The starting design is a 122-residue nanobody set against a bacterial HicB-like antitoxin domain-containing protein. All structures and binding outcomes here are computed predictions, and none has been measured.

Target sequence: MHNEFTAIIEKDGEWFIAHCPEVPGANGQGKTIAECKSSLAEAISLILADRRQDALRGLPEDAIRETVSIS

Starting binder: EVQLLESGGGLVQPGGSLRLSCAASGFTLRLGIMSWVRQAPGKGPEWVSGIQGSEKWIYYADSVKGRFTISRDNSKNTLYLQMNSLRAEDTAVYYCAKGKFAYRRGGDFDYRGQGTLVTVSS

The two are predicted to dock like this:
């Protein structure tokens, strides 16, 4: 299993800012590149978790839920 | 639709304190980058503070560092700004804002509320 996402990082004054093209709405920022990447990683994690929970809302009681792994 | 509603402003003496609130609806506050931005009379917008995701990503403008504290209550979907040791120069309309980035791009927010006035005067 591979949990890598693309970070597009720019410098804006004394700040680094980032977004993730694979996860719309995921943005990060920080005074160093490492801080900026860590901020973005958390944003990605929060958005993906929220999307999973939202996608499960309102499913029929008899719906079958399974997992599929991608390598 | 996203809505942001600021409250808690008022008249306060120098050295005093106020706590501003921003009630958010139409999105989950913890998923976004949120900021406080202020605009003094006759001036352009000035970014004050920002918070992202977990509370470990909190930022302040140098002019308010040590005096203001940004926080949020995810169960109430509400953002706060605790303002201590207020000075006359803190007089402004304070807006909460949601955007892609929470600093220096104070006019580049996707959404902001209508603001709450803070007046610091004797």
């Amino acid at each position: 299993m591979h949990n890598e996402f693309t970070a597009i990082i720019e410098k804006d004054g004394e700040w680094f800012i980032a977004h993730c093209p694979e996860v719309p709405g995921a943005n990060g920022q920080g005074k160093t590149i490492a801080e900026c990447k860590s901020s973005l990683a958390e944003a990605i994690s929060l958005i993906l978790a929220d999307r999973r929970q939202d996608a499960l809302r309102g499913l029929p009681e008899d719906a079958i839920r399974e997992t599929v792994s991608i390598s | 639709e996203v809505q942001l509603l600021e409250s808690g402003g008022g008249l306060v003496q120098p050295g005093g304190s106020l706590r501003l609130s921003c009630a958010a609806s139409g999105f989950t506050l913890r998923l976004g980058i949120m900021s406080w931005v202020r605009q003094a009379p006759g001036k352009g917008p000035e970014w004050v503070s920002g918070i992202q995701g977990s509370e470990k990503w909190i930022y302040y403008a140098d002019s308010v560092k040590g005096r203001f504290t940004i926080s949020r209550d995810n169960s109430k979907n509400t953002l706060y700004l605790q303002m201590n040791s207020l000075r006359a120069e803190d007089t402004a309309v304070y807006y909460c804002a949601k955007g892609k980035f929470a600093y220096r791009r104070g006019g580049d927010f996707d959404y902001r509320g209508q603001g709450t006035l803070v007046t610091v005067s004797s």

Numbering runs sequentially along each chain, not by an antibody scheme, and residues are the binder's unless assigned to the target.

Along the target's helices, Leu31 in CDR1 rests on target Leu46 and Asp50. In CDR2, Gln52 hydrogen-bonds to target Ser39 and the Asn27 backbone, while Ser54 and Trp57 bond to target Glu42. Along the target's strands, Tyr59 in CDR2 lies against target Trp15 and Gln29. In CDR3, Phe101 and Tyr103 cover target Ile17, and Arg104 and Arg105 form salt bridges with target Asp12. This design is the first reference, the best so far against which each mutant is compared.

Problem 1. Evaluate the predicted effect on affinity of Leu31 to Tyr with Phe101 to Pro.

Solution. Predicted affinity decreases. Leu31 sits on a target helix and Phe101 on target Ile17 and Asn27, but the mutant cannot be placed reliably. Enlarging one nonpolar side chain while removing the other's aromatic ring may spoil the fit.

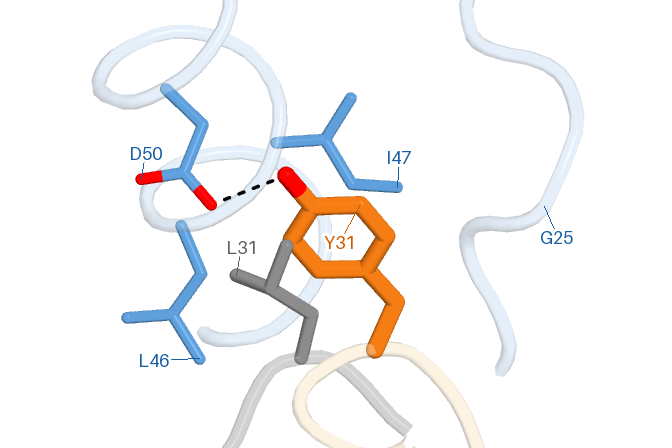
Leu31 to Tyr near target Leu46 and Asp50, with the old side chain gray, the new one orange and target residues blue. Each close-up shows one of several predicted models, with close polar atoms joined by dashes; the text follows the consensus of the predictions, so the two can differ.

Problem 2. Is modelled binding worse or better with Arg30 to Ile, Gln52 to Asn and Tyr59 to Ser?

Solution. Worse, in the model, with no dependable pose. Arg30 only grazes the target in the reference, so shortening the hydrogen-bonding Gln52 and removing the Tyr59 ring seem likelier causes.

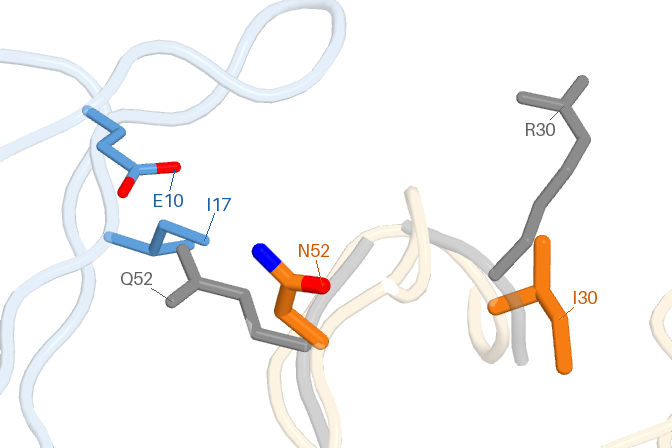
Gln52 to Asn and Arg30 to Ile with target Glu10 and Ile17, the old binder overlaid on the new pose.

Problem 3. Is the mutant with Tyr59 to Glu and Ala102 to Thr predicted to bind more tightly than the reference?

Solution. No; predicted binding is weaker, and the new contacts are uncertain. Both original residues hydrogen-bond to target Gln29, Ala102 through its backbone. Glutamate probably substitutes poorly for a ring against target Trp15.

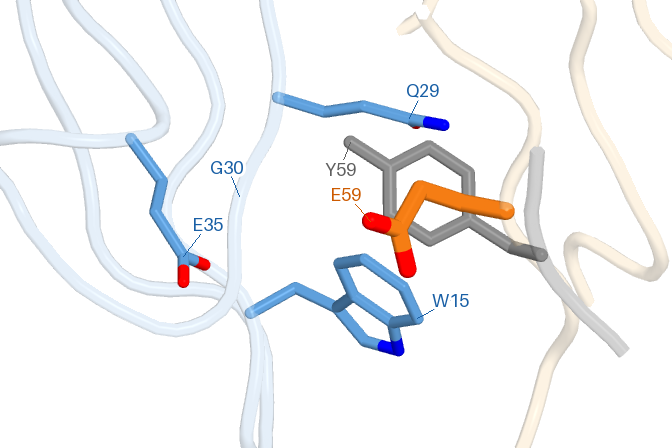
Tyr59 to Glu with target Trp15, Gln29 and Glu35.

Problem 4. Classify Leu31 to Asp, Gly53 to Leu and Tyr103 to Glu together as likely affinity-enhancing, affinity-reducing or neutral.

Solution. Affinity-reducing, as computed. Gly53 scarcely meets the target, whereas Tyr103 covers target Trp15 and Ile17 and hydrogen-bonds to target Asp12. The mutant's placement is unclear, but its new acids could repel target Asp50 and Asp12.

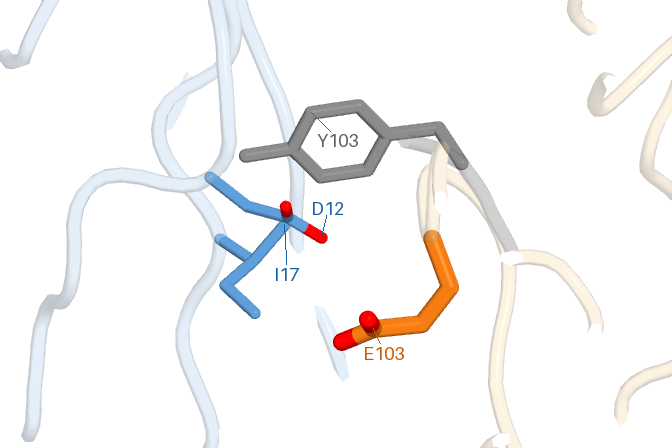
Tyr103 to Glu with target Asp12 and Ile17, the old binder overlaid on the new pose.

Problem 5. What would you expect Leu31 to Val, Tyr59 to Leu and Tyr103 to Val to do to binding?

Solution. They are predicted to weaken it, and no trustworthy arrangement emerges. All three replacements are nonpolar but smaller, suggesting that hydrophobicity cannot make up for lost reach and the tyrosines' hydrogen bonds.

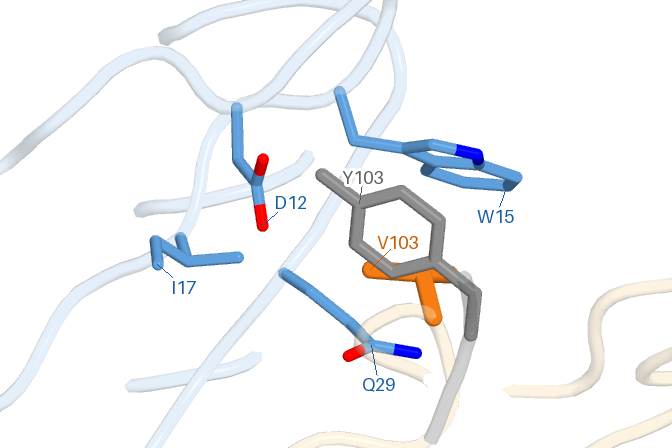
Tyr103 to Val with target Asp12, Trp15 and Ile17.

Problem 6. Evaluate the effect of Leu31 to Asp, Gln52 to Tyr and Tyr103 to Arg on computed affinity.

Solution. Computed affinity decreases, and the pose is unresolved. Arginine might pair with target Asp12, but any such gain apparently fails to offset replacing the leucine's packing, the glutamine's bonds and the tyrosine's ring.

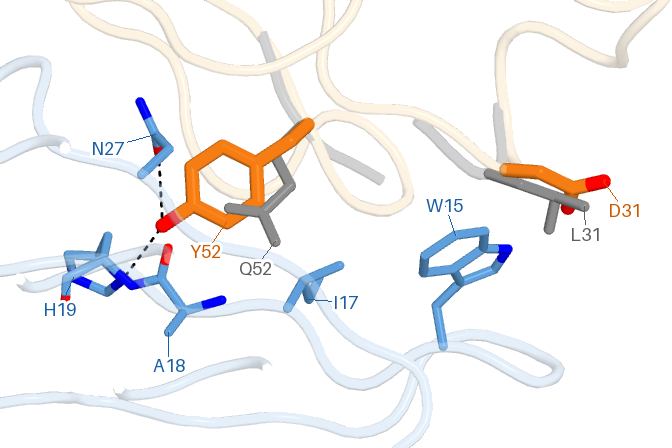
Gln52 to Tyr and Leu31 to Asp with target Trp15, Ile17 and Asn27, the old binder overlaid on the new pose.

Problem 7. Is predicted binding worse or better with Trp57 to His, Arg104 to Pro and Arg105 to Gly?

Solution. Better, by prediction, so this mutant becomes the reference. His57 gives up target Glu35 but retains packing against target Ser38 and Ser39 and the bond to Glu42. Both salt bridges to target Asp12 disappear, while Pro104 meets target Trp15. Gln52 gains packing against target Ser39, and Phe101 against target Gly28. Proline suits aromatic faces, and closer packing may outweigh the lost charge pairs, though no change is isolated.

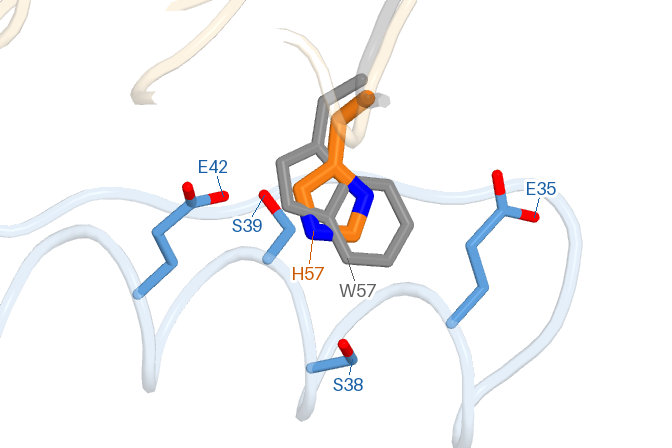
Trp57 to His with target Glu35, Ser38, Ser39 and Glu42.

Problem 8. With Leu31, Gln52 and Tyr103 all changed to Asn, is binding predicted to be tighter?

Solution. No; predicted binding is far weaker, with no credible docking. Asparagine is probably too polar to replace the leucine and tyrosine packing, and may be too short to reproduce glutamine's bonds to target Ser39.

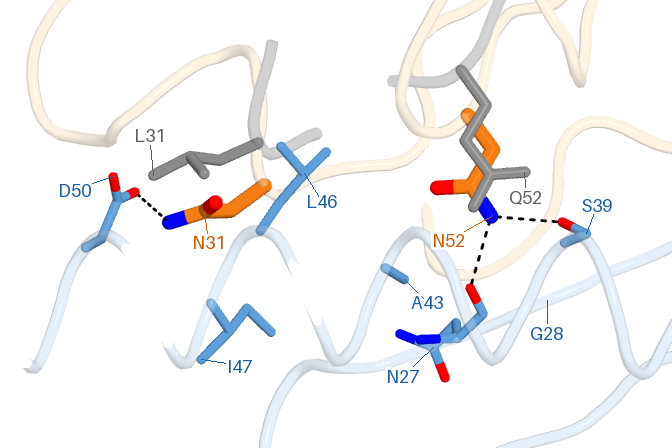
Gln52 to Asn and Leu31 to Asn with target Asn27, Ser39, Leu46 and Asp50.

Problem 9. Classify the predicted effect of Leu31 to Ser, Gln52 to Tyr and Tyr103 to Ile as affinity-enhancing, affinity-reducing or neutral.

Solution. Affinity-reducing, in the model. The new contacts cannot be read reliably, but serine presumably covers target Leu46 poorly, tyrosine may crowd target Ser39, and isoleucine lacks a hydroxyl for target Asp12.

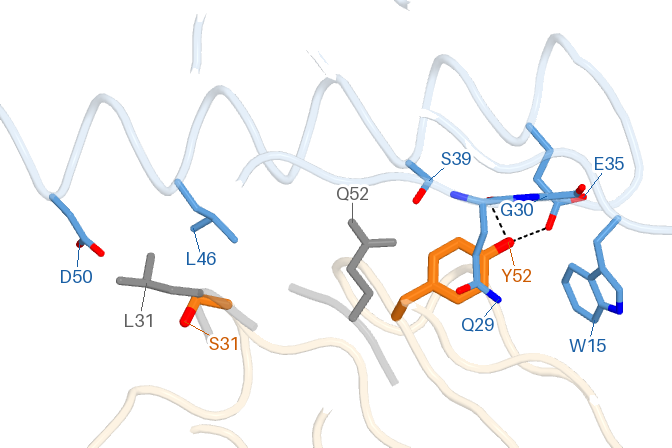
Gln52 to Tyr and Leu31 to Ser with target Gln29, Ser39, Leu46 and Asp50.

Problem 10. What would you expect Gln52 to His, Tyr59 to Glu and Gly105 to Lys to do to binding?

Solution. They are expected to weaken it. Lys105 restores a salt bridge to target Asp12, and His52 still bonds to target Ser39, though not to its backbone. Glu59 touches target Trp15 but loses target Gln29, and His57 leaves target Ser38. These losses seem to outweigh the recovered charge pair.

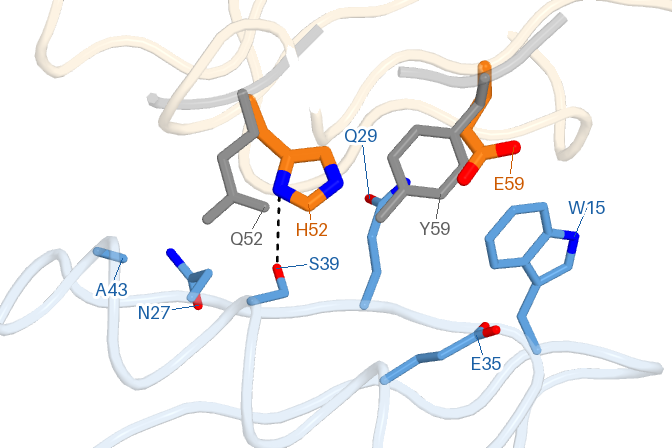
Gln52 to His and Tyr59 to Glu with target Trp15, Gln29 and Ser39.

Problem 11. Evaluate the effect of Gln52 to His and Gly53 to Leu on modelled affinity.

Solution. There is no discernible effect on modelled affinity, and the reference stays. His52 bonds to target Ser39 and the Asn27 backbone, and both it and Tyr103 pack against target Gln29. Leu53 reaches nonpolar target Ala43 and Leu46. However, Ser54 and His57 each lose a bond to target Glu42, and His57 leaves target Ser38, so gains and losses plausibly cancel.

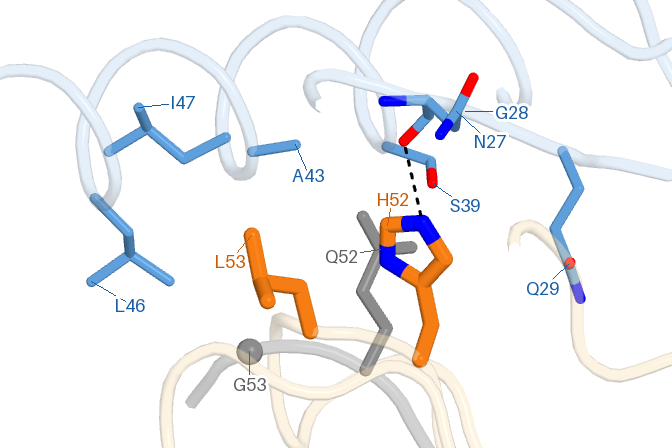
Gln52 to His and Gly53 to Leu with target Asn27, Ser39, Ala43 and Leu46.

Problem 12. Is computed binding worse or better with Lys100 to Asp, Ala102 to Leu and Tyr103 to Phe?

Solution. Worse, as computed, leaving the pose in doubt. Phenylalanine lacks the hydroxyl that bonds to target Asp12, but disturbing Lys100 against target Asn27 or adding bulk beside target Gln29 could matter as much.

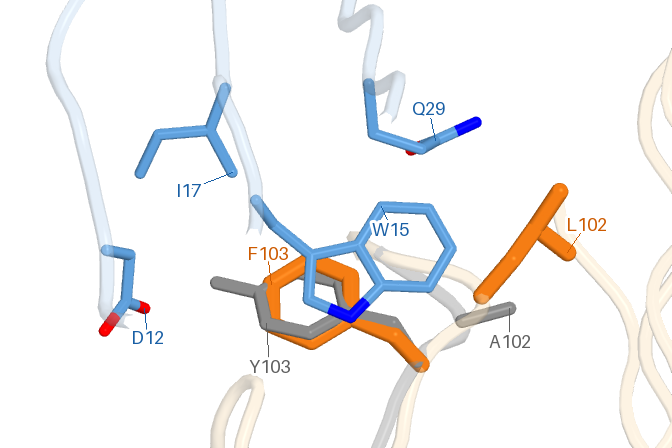
Tyr103 to Phe and Ala102 to Leu with target Asp12, Trp15, Ile17 and Gln29.

Problem 13. Do Thr28 to Pro, Gly32 to Ser and Ile33 to Thr give tighter predicted binding?

Solution. Yes, predicted binding is tighter, and this becomes the reference. Of the old residues, only Ile33 brushes the target, and none of the new ones holds a steady contact. Elsewhere, Arg30 gains a salt bridge to target Asp50, and Ser54 and Lys56 pack against target Glu42. Ser54's backbone bond to that glutamate and Phe101's contact with target Gln29 are lost. The benefit may be indirect, through the shape of CDR1.

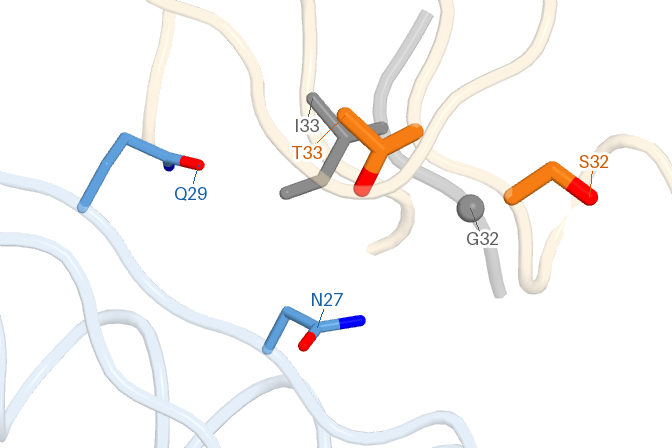
Ile33 to Thr and Gly32 to Ser with target Asn27 and Gln29.

Problem 14. Classify Gly53 to Ala with Tyr59 to Lys as likely affinity-enhancing, affinity-reducing or neutral.

Solution. Strongly affinity-reducing, by prediction, with no reliable placement. In the reference, Tyr59 packs against target Trp15, Gln29 and Glu35 and hydrogen-bonds to the last two. Its loss is the likelier cause, since position 53 accommodates a larger leucine in Problem 11.

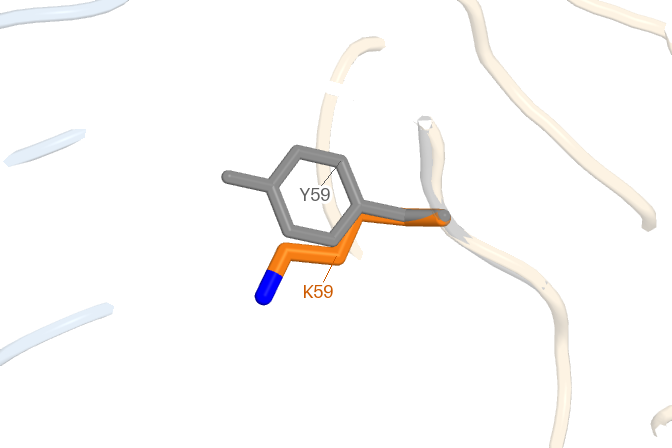
Tyr59 to Lys, the old binder overlaid on the new pose, with no target residue close enough to draw.

Problem 15. What would you expect Gln52 to Tyr, Phe101 to Met and Tyr103 to Thr to do to binding?

Solution. They are predicted to weaken it greatly. The resulting interface is uncertain, but removing both rings over target Ile17 while enlarging the residue beside target Ser39 may undermine strand and helix contacts together.

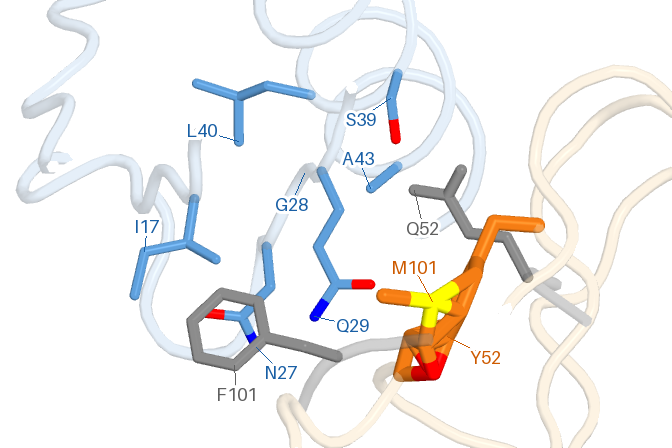
Gln52 to Tyr and Phe101 to Met with target Ile17, Asn27 and Ser39.

Problem 16. Evaluate the effect of His57 to Tyr, Phe101 to Pro and Pro104 to Arg on predicted affinity.

Solution. Predicted affinity decreases sharply. Tyr57 adds packing against target Glu42, and Thr33 and Trp47 gain contacts, but Pro101 only skims the target and Arg104 trades target Trp15 for Gly13. Ala102 and Tyr103 lose their bonds to target Gln29 and Asp12, suggesting a displaced CDR3. Asp62 also approaches the like-charged target Glu14.

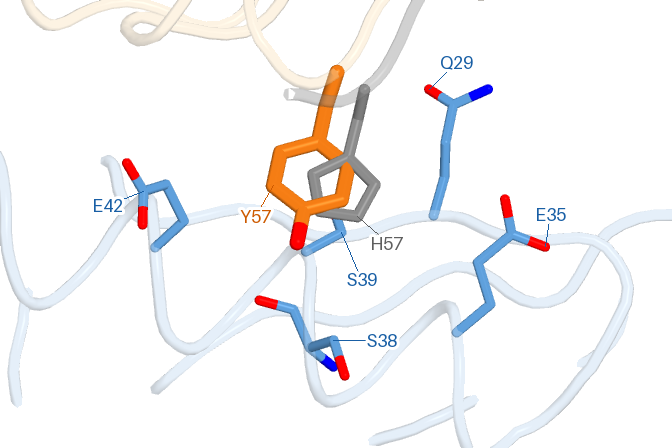
His57 to Tyr with target Ser38, Ser39 and Glu42.

Problem 17. Is modelled binding worse or better with Leu29 to Phe and Phe109 to Tyr?

Solution. Better, in the model, and both changes are kept. Neither position, in CDR1 and CDR3 respectively, steadily touches the target before or after. His57 gains packing against target Glu42, but the contacts do not otherwise explain the result.

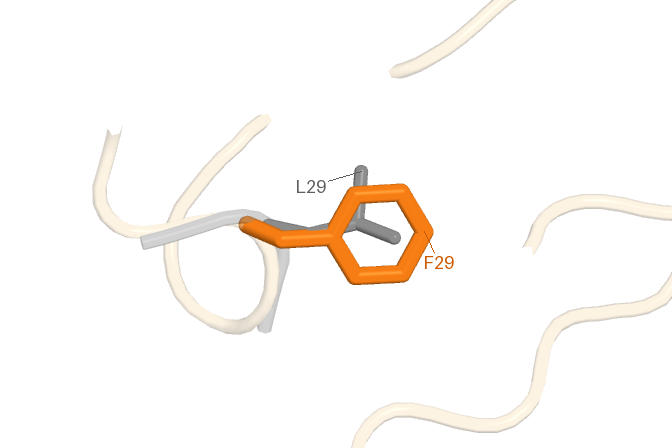
Leu29 to Phe, with no target residue close enough to draw.

This last mutant is the best overall, combining the changes from Problems 7, 13 and 17. It is predicted to bind far better than the start, with moderate confidence in its modelled interface.

Final binder: EVQLLESGGGLVQPGGSLRLSCAASGFPFRLSTMSWVRQAPGKGPEWVSGIQGSEKHIYYADSVKGRFTISRDNSKNTLYLQMNSLRAEDTAVYYCAKGKFAYPGGGDYDYRGQGTLVTVSS

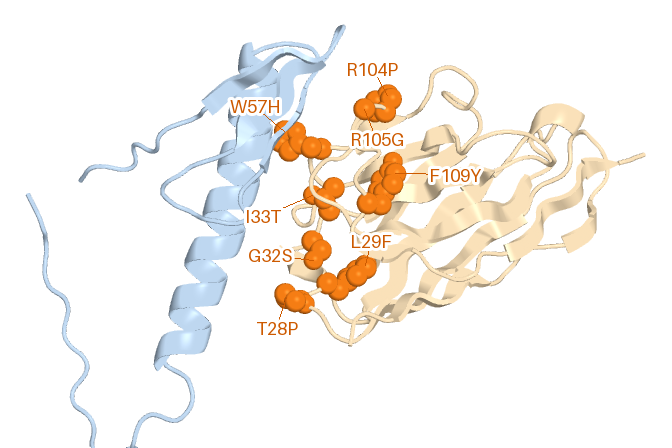
The final complex, with the target pale blue, the binder pale orange and side chains that differ from the start as orange spheres.

On the target's strands, the predictions favor aromatic side chains: Tyr59 against target Trp15 and Gln29, Phe101 over target Ile17, Asn27 and Gly28, and Tyr103 covering target Trp15 and Ile17 while bonding to Asp12. Small Ala102 offers its backbone to target Gln29, and Pro104 rests on target Trp15. On the helices, they favor nonpolar Leu31 at target Leu46, polar Gln52 and compact His57 at target Ser39, and positive Arg30 and Lys56 opposite target Asp50 and Glu42. Salt bridges to target Asp12 appear dispensable, and changes away from the interface can help.

The predictions argue against replacing Leu31, Tyr59, Phe101, Ala102 or Tyr103, or putting Asn or Tyr at position 52. Every such mutant fares worse, although each carries several changes, so individual blame remains an inference.